The site on this target, a bacterial RNA polymerase sigma factor 70 region 4 type 2 domain-containing protein, poses a problem of mixed chemistry. A binder must cover aliphatic and aromatic side chains on helices while accommodating charges of both signs, some on an adjoining loop. The binder here is a nanobody, numbered sequentially along its chain. All structures and binding effects are computed by structure prediction, not measured.

Target sequence: MDETIYRELKGDLIRYATVLVGPSDAEDVLSTVIARMYKSRRTLSDLESPRPYLMKSVFNEAMDRRRQKRMLPLIDQAIEPADARPDVFDAVLGLPIQQRAAIYLSYWVGMTSDEAARHMGCGPATVRRYLHLAKRKLEGVLDA

Starting nanobody: EVQLVESGGGLVQAGGSLRLSCVASGITVSNSWLAWYRQPPGNERDWVATIFGGLTFYADSVKGRFTVSRDNAKNTLYLQMNSLEPEDTATYYCWDAFNRIWGQGTLVTVSS

Predicted starting complex, target first:
């Protein structure tokens, strides 16, 4: 039962985690979220709404890691893309993490601003502002 | 294994239209972050358009002339190019941002 539920959700959760923390850390975020759920003696089949629960958990873990990263030294900035072309994914990772969440939840998941706001712990007007800023930044970076 | 194969390029007169295709295998286009890039002769690759979930973005140079879309049944990404100009001459590539995979490219030549 848990394996079936997880298999259905894993793709979406990894994609969300990748948007929030990048491809190198995305699987670790998801593993941490799942391990924490089982440490709390919960299983996926115990959840009334496993997708919203796990997505919120991914968001919270990503935010925790963002706060912790502010206290770590930068490790490596030496490698540039061979052709210096902006990577669509690198452009997304250049956004503040809350803007990344807002754009994913609104456009990929199809949440309303109210739903995304509840997910992110902010107001719907704040979500709309994040979306505006994110779209402008992405267009500017990709078109540069 | 992920593969992206572009097609539909060719020679077209200025003002004409062309539709490029990018057929994907190993991924599902509805579940992917996809983009079109182009490389003009002797220049670097430039971003053209992105489709990511329900969101599309376009470079200023192509806004209003190019449209990106998907056909999920054919697992194909499209770039509809209208009002073509000689400056649009380039090799066009599709790009899967999640897997960081390029296609082989398809050449578009716009004659004046």
């Amino acid at each position: 039962m848990d394996e079936t539920i997880y298999r259905e959700l894993k793709g979406d959760l990894i994609r969300y985690a990748t948007v929030l923390v990048g491809p190198s850390d995305a699987e670790d975020v998801l593993s941490t979220v799942i391990a924490r759920m089982y440490k709390s003696r919960r299983t996926l089949s115990d959840l009334e709404s496993p997708r919203p629960y796990l997505m919120k958990s991914v968001f919270n873990e990503a935010m925790d890691r963002r706060r912790q990263k502010r206290m770590l030294p930068l490790i490596d900035q030496a490698i540039e893309p061979a052709d210096a072309r902006p990577d669509v994914f690198d452009a997304v990772l250049g956004l503040p993490i809350q803007q990344r969440a807002a754009i994913y939840l609104s456009y990929w998941v199809g949440m309303t601003s109210d739903e995304a706001a509840r997910h992110m712990g902010c107001g719907p007007a704040t979500v709309r502002r994040y979306l505006h800023l994110a779209k402008r930044k992405l267009e500017g970076v990709l078109d540069a | 294994e992920v593969q992206l194969v572009e097609s539909g390029g060719g020679l077209v007169q200025a003002g004409g239209s062309l539709r490029l295709s990018c057929v994907a295998s190993g991924i599902t286009v509805s579940n992917s972050w996809l983009a079109w890039y182009r490389q003009p002769p002797g220049n670097e690759r430039d971003w053209v358009a992105t489709i990511f979930g329900g969101l599309t973005f376009y470079a200023d140079s192509v806004k209003g002339r190019f449209t990106v879309s998907r056909d999920n049944a054919k697992n194909t990404l499209y770039l509809q190019m209208n009002s073509l100009e000689p400056e649009d001459t380039a090799t066009y590539y599709c790009w899967d941002a999640f897997n960081r995979i390029w296609g082989q490219g398809t050449l578009v030549t716009v004659s004046s």

Initially, the binder's CDR2 covers target I103, Y104, Y107, W108 and K135–E139, while CDR3 meets target R15, D87, V88 and D90. Each variant is compared with the template, the best design up to that point.

## Variant 1: F52L

Variant F52L behaves as a greatly improved binder in the prediction. In CDR2, F52 lies against target I103, Y104 and W108, whereas leucine only grazes V88, I103, Y107 and L138. Binder W33 now reaches target I103 and Y104, and N31 reaches W108, suggesting that the smaller side chain lets CDR1 settle in. Although binder K63 loses its salt bridge to target E139, this becomes the template.

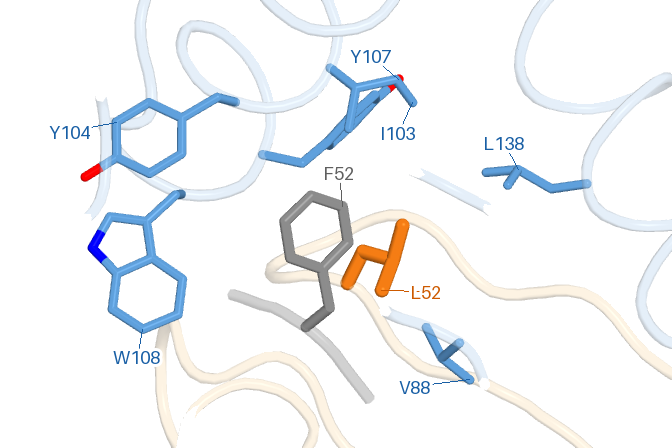
F52L near target I103, Y104 and W108, with the old side chain gray, the new one orange and target residues blue. Only one of the repeated predictions is pictured each time, with dashes for its possible hydrogen bonds; the discussion ignores those that don't recur across predictions.

## Variant 2: N31I/L52N

N31I/L52N sharply lowers predicted affinity. CDR1 residue N31 had rested against target W108, and L52 among hydrophobic groups. The variant cannot be placed reliably, so neither mutation can be singled out.

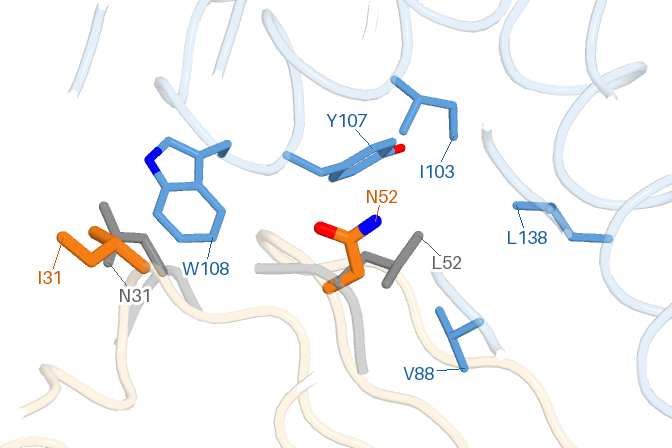
N31I/L52N laid onto the template's pose, near target I103, Y107 and W108.

## Variant 3: Y58F/F98H

With Y58F/F98H, modelled binding is greatly diminished, and no dependable pose emerges. CDR2 residue Y58 has no persistent target contact, but F98 in CDR3 nestles among target R15, V19, F89 and W108. A polar histidine may suit that setting poorly, though Y58F could also contribute.

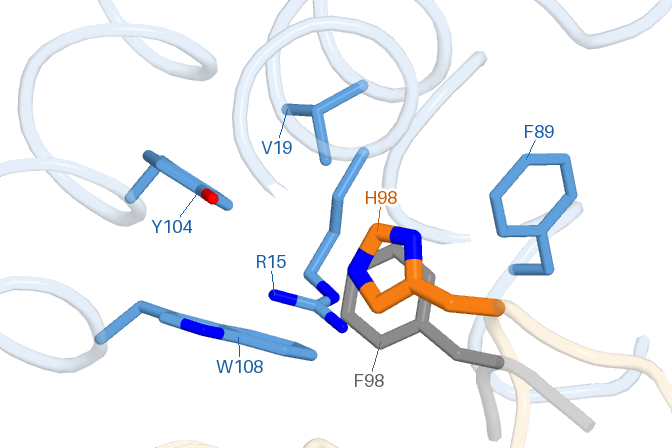
F98H near target R15, V19, F89 and W108.

## Variant 4: G53D/F98Y

G53D/F98Y counts as a heavy loss for predicted binding, with the pose uncertain. In the template, CDR2 residue G53 forms a backbone hydrogen bond with target Y107. Aspartate may disturb that close approach, or the hydroxyl added at position 98 may be costly to bury.

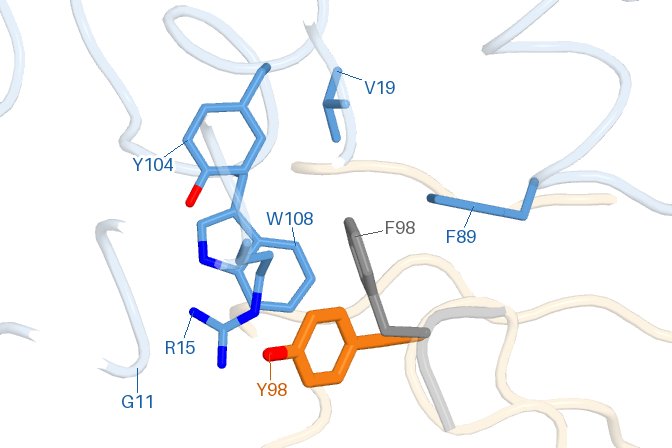
F98Y laid onto the template's pose, near target V19, F89 and W108.

## Variant 5: A59T

After A59T, the binder is expected to hold the target more loosely than the template does. At the end of CDR2, threonine turns a glancing contact with target D143 into a hydrogen bond. However, binder G53 loses its bond to target Y107, and A97 leaves target V88. The new bond apparently does not repay the rearrangement.

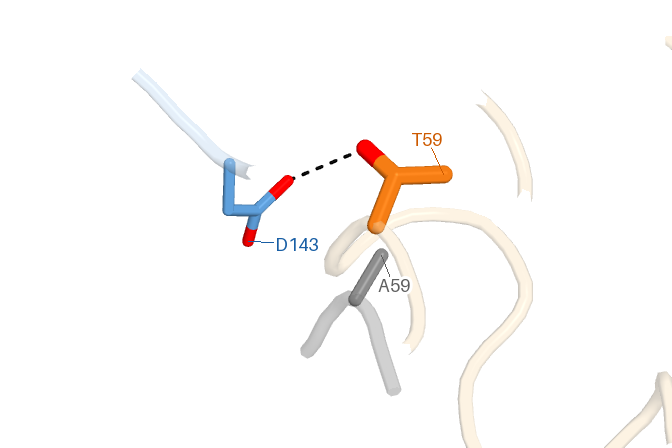
A59T beside target D143.

## Variant 6: N31W/G54Y

For N31W/G54Y, computed binding worsens markedly. W31 keeps contact with target W108 and adds a backbone hydrogen bond to R15, while Y54 in CDR2 leans against target Y107. Yet binder W33 loses target I103 and Y104, and the G53 bond disappears. The added bulk may displace more useful contacts.

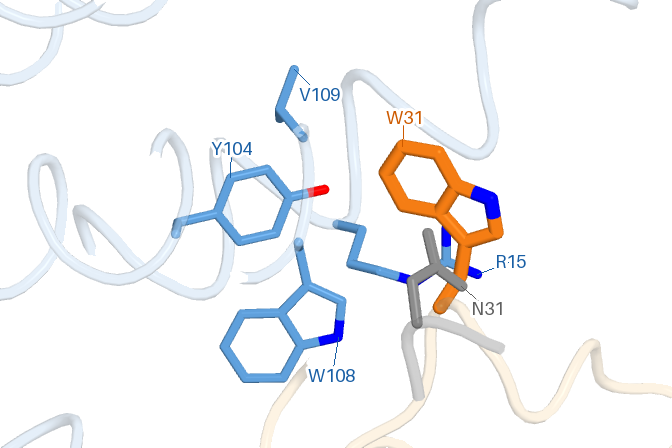
N31W near target R15 and W108, with the old binder laid onto the new pose.

## Variant 7: G54P

Variant G54P is predicted to be a compromised binder. Proline presses against target Y107, which glycine only brushes, but the G53 bond is lost and binder W33 trades target I103 for F89. The loop may need glycine's backbone freedom.

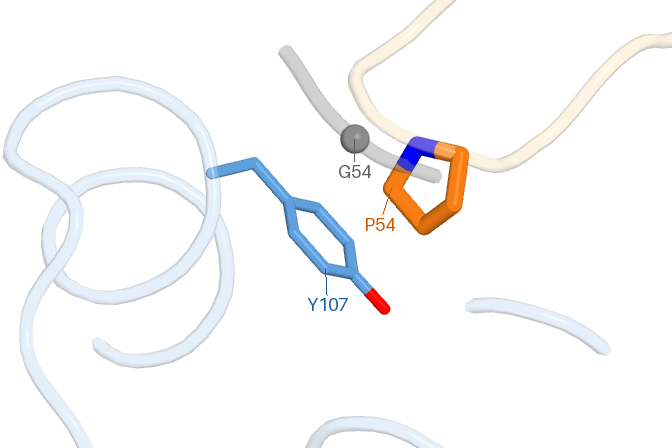
G54P beside target Y107.

## Variant 8: N31G/A59G

N31G/A59G greatly lowers predicted affinity and leaves no trustworthy pose. It removes the side chains that touch target W108 and, lightly, D143. Lost contact or added flexibility at either position could be responsible.

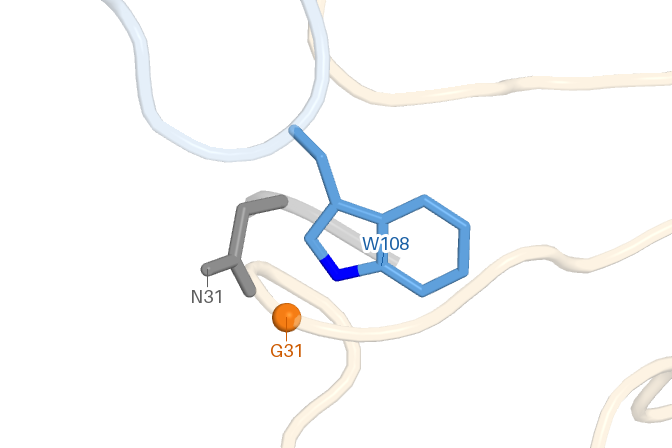
N31G beside target W108.

## Variant 9: L52N

Here L52N is examined alone, and modelled binding is severely diminished, without a reliable pose. Leucine's contacts with target V88, I103, Y107 and L138 are light, but a similarly sized amide would probably lack hydrogen-bond partners there. This mutation suffices to account for variant 2.

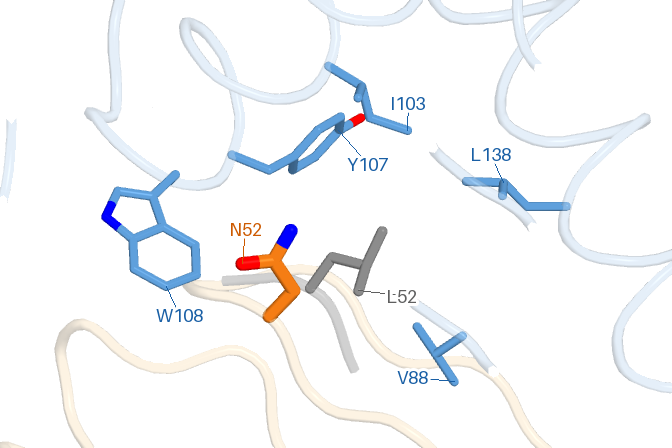
L52N among target V88, I103, Y107 and L138.

## Variant 10: W33Y

W33Y counts as a loss for predicted binding. This CDR1 tryptophan spans target V19, V92, I103, Y104 and W108. Tyrosine keeps V19 and W108 and gains F89 but gives up the rest, suggesting that the patch needs the broader indole. A new hydrogen bond from binder N31 to target D12 does not compensate.

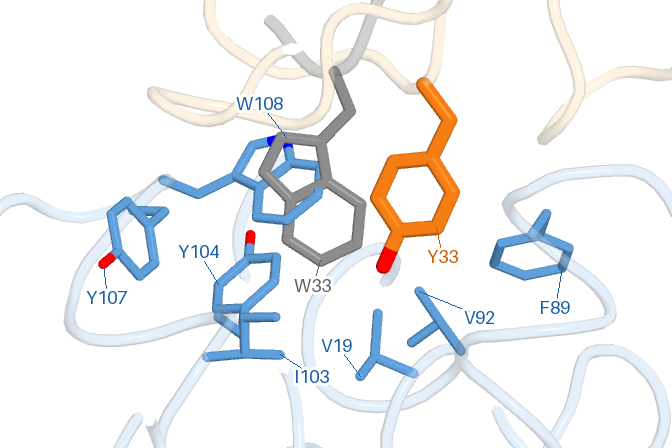
W33Y near target V92, I103, Y104 and W108.

## Variant 11: L52V/F98V

After L52V/F98V, the binder is expected to hold on far more loosely, and its placement is uncertain. Both positions stay hydrophobic but shrink, which may leave gaps beside target I103 and between V19 and W108, respectively. Their effects are not separated.

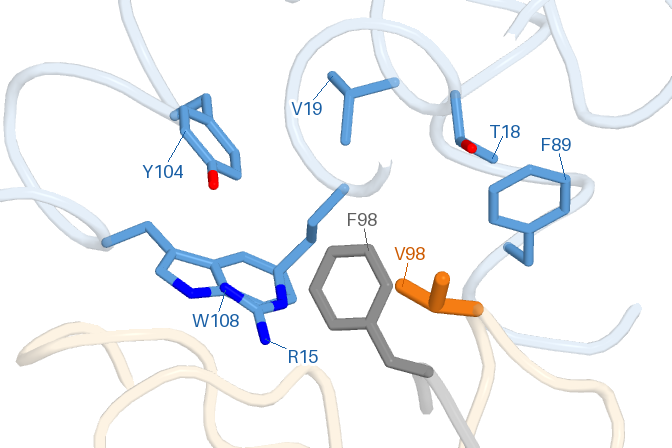
F98V near target V19, F89 and W108.

## Variant 12: L52I/T56Y

For L52I/T56Y, computed binding worsens. Isoleucine settles against target V88 without leucine's light contacts to I103, Y107 and L138. In the same loop, T56 had skimmed target K135, whereas tyrosine finds no lasting partner. The G53 bond also goes, and either mutation could be the cause.

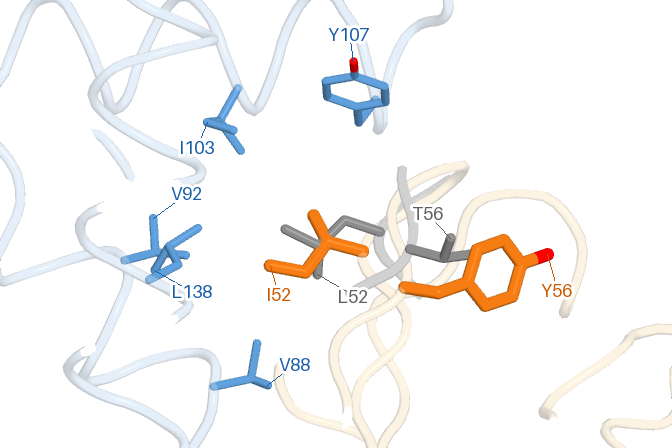
L52I/T56Y, with target V88, I103, Y107 and L138.

## Variant 13: N31I

Variant N31I behaves as a weaker binder in the prediction. Packing against target W108 gives way to a backbone hydrogen bond with it, while the G53 bond is lost. The branched side chain may shift the loops without finding useful packing of its own.

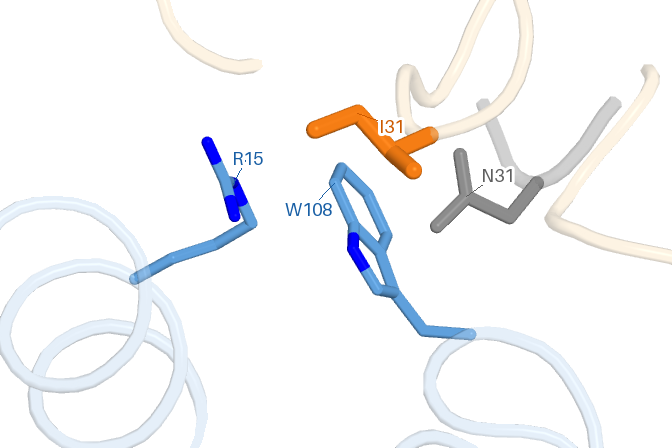
N31I near target R15 and W108.

## Variant 14: F57L/N99T

F57L/N99T raises predicted affinity and becomes the template. In CDR2, leucine keeps target L138 and E139 and exchanges L142 for K135, and binder K63 regains its salt bridge to E139. Leucine may fit this helix better than a rigid ring. Position 99 in CDR3 makes no stable contact before or after, though an indirect contribution remains possible. The G53 bond is lost here too, so its loss alone need not explain earlier declines.

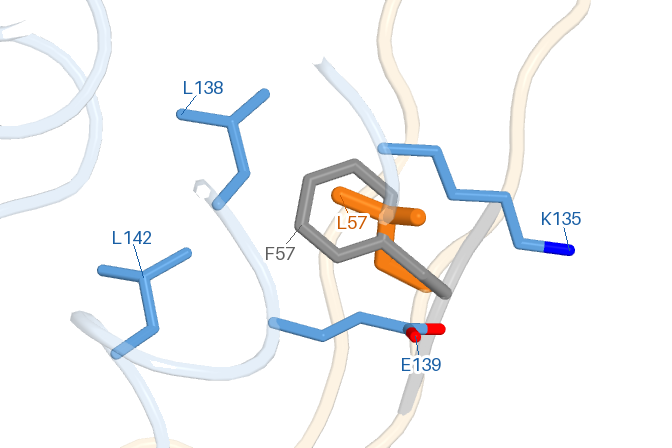
F57L beside target K135, L138, E139 and L142.

## Variant 15: S32R/L57A

With S32R/L57A, modelled binding is greatly diminished and the pose is unresolved. CDR1 residue S32 had only skirted target W108, and arginine adds bulk and charge there. Alanine is probably too short to replace leucine against target K135, L138 and E139.

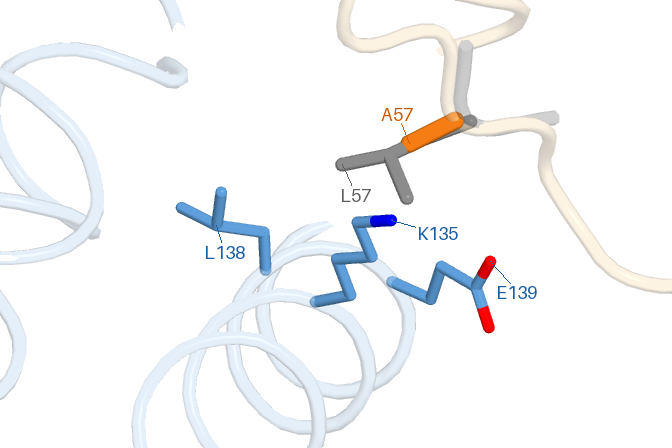
L57A beside target K135, L138 and E139.

## Variant 16: S32R/W95M

S32R/W95M counts as a gain for predicted binding and becomes the template. Arginine lies against target W108, plausibly a favorable cation–aromatic pairing, despite the like charge of nearby target R15. In CDR3, methionine keeps tryptophan's contact with target D87 but releases V88. Binder W33 leaves target V19, but it and G53 now hydrogen-bond to the target Y107 backbone. Neither mutation can be credited alone, but the tolerance of R32 points toward L57A as the liability in variant 15.

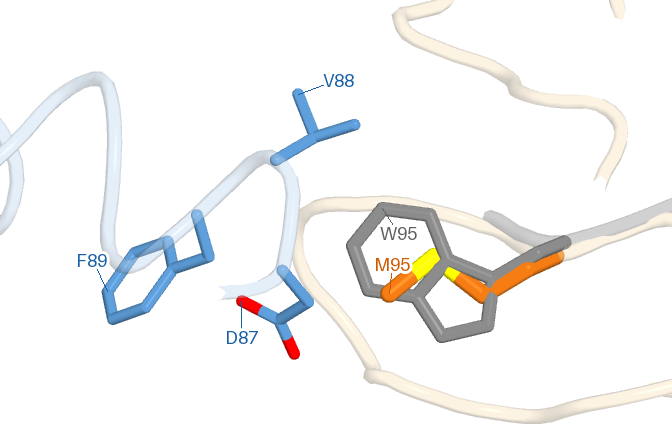
W95M near target D87, V88 and F89.

## Variant 17: A35I/F98V

After A35I/F98V, the binder is expected to grip much more loosely than the template. In CDR1, isoleucine firms up a marginal contact with target V88, but binder Y37 and T50 lose their hold on that residue. V98 retains target F89 and W108 while losing R15, V19 and Y104. Crowding at position 35 and underfilling at 98 are both plausible.

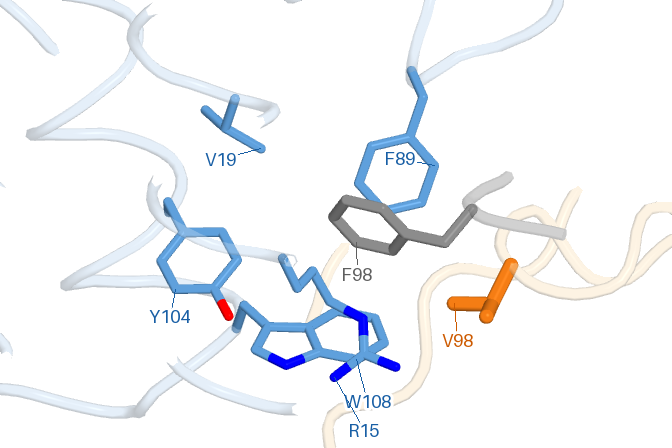
F98V near target R15, V19, F89, Y104 and W108.

## What the predictions favor

The best design is variant 16, carrying S32R/F52L/F57L/W95M/N99T. It is predicted to bind far better than the starting nanobody, with a confidently modelled interface.

Final sequence: EVQLVESGGGLVQAGGSLRLSCVASGITVSNRWLAWYRQPPGNERDWVATILGGLTLYADSVKGRFTVSRDNAKNTLYLQMNSLEPEDTATYYCMDAFTRIWGQGTLVTVSS

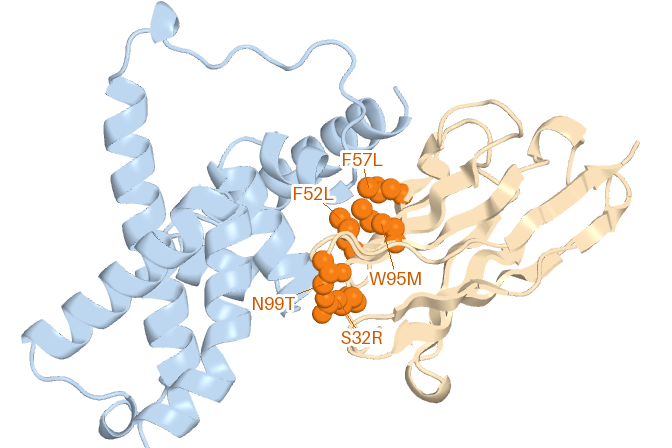
The final complex, with the target pale blue, the binder pale orange and side chains differing from the start as orange spheres.

The predictions favor large aromatics at binder positions 33 and 98, with tryptophan covering target V92, I103, Y104 and W108, and phenylalanine reaching V19 and F89. Every variant replacing either fares worse, although position 98 is never changed alone. Leucine is preferred at 52, beside target I103, and appears to suit 57, along the K135–E139 helix. R32 and M95 are supported as a pair.

Polar contacts complete the modelled interface. Binder R100 pairs with target D87 and D90, K63 with target E139, and E44 and D46 with target R85, though none of these is tested by mutation.

The predictions disfavor asparagine at 52, isoleucine at 31, proline at 54 and threonine at 59. Less directly, they argue against shrinking L57 or F98 and against replacing the glycines beside target Y107. Added contacts tend not to help when they disturb the aromatic packing around them.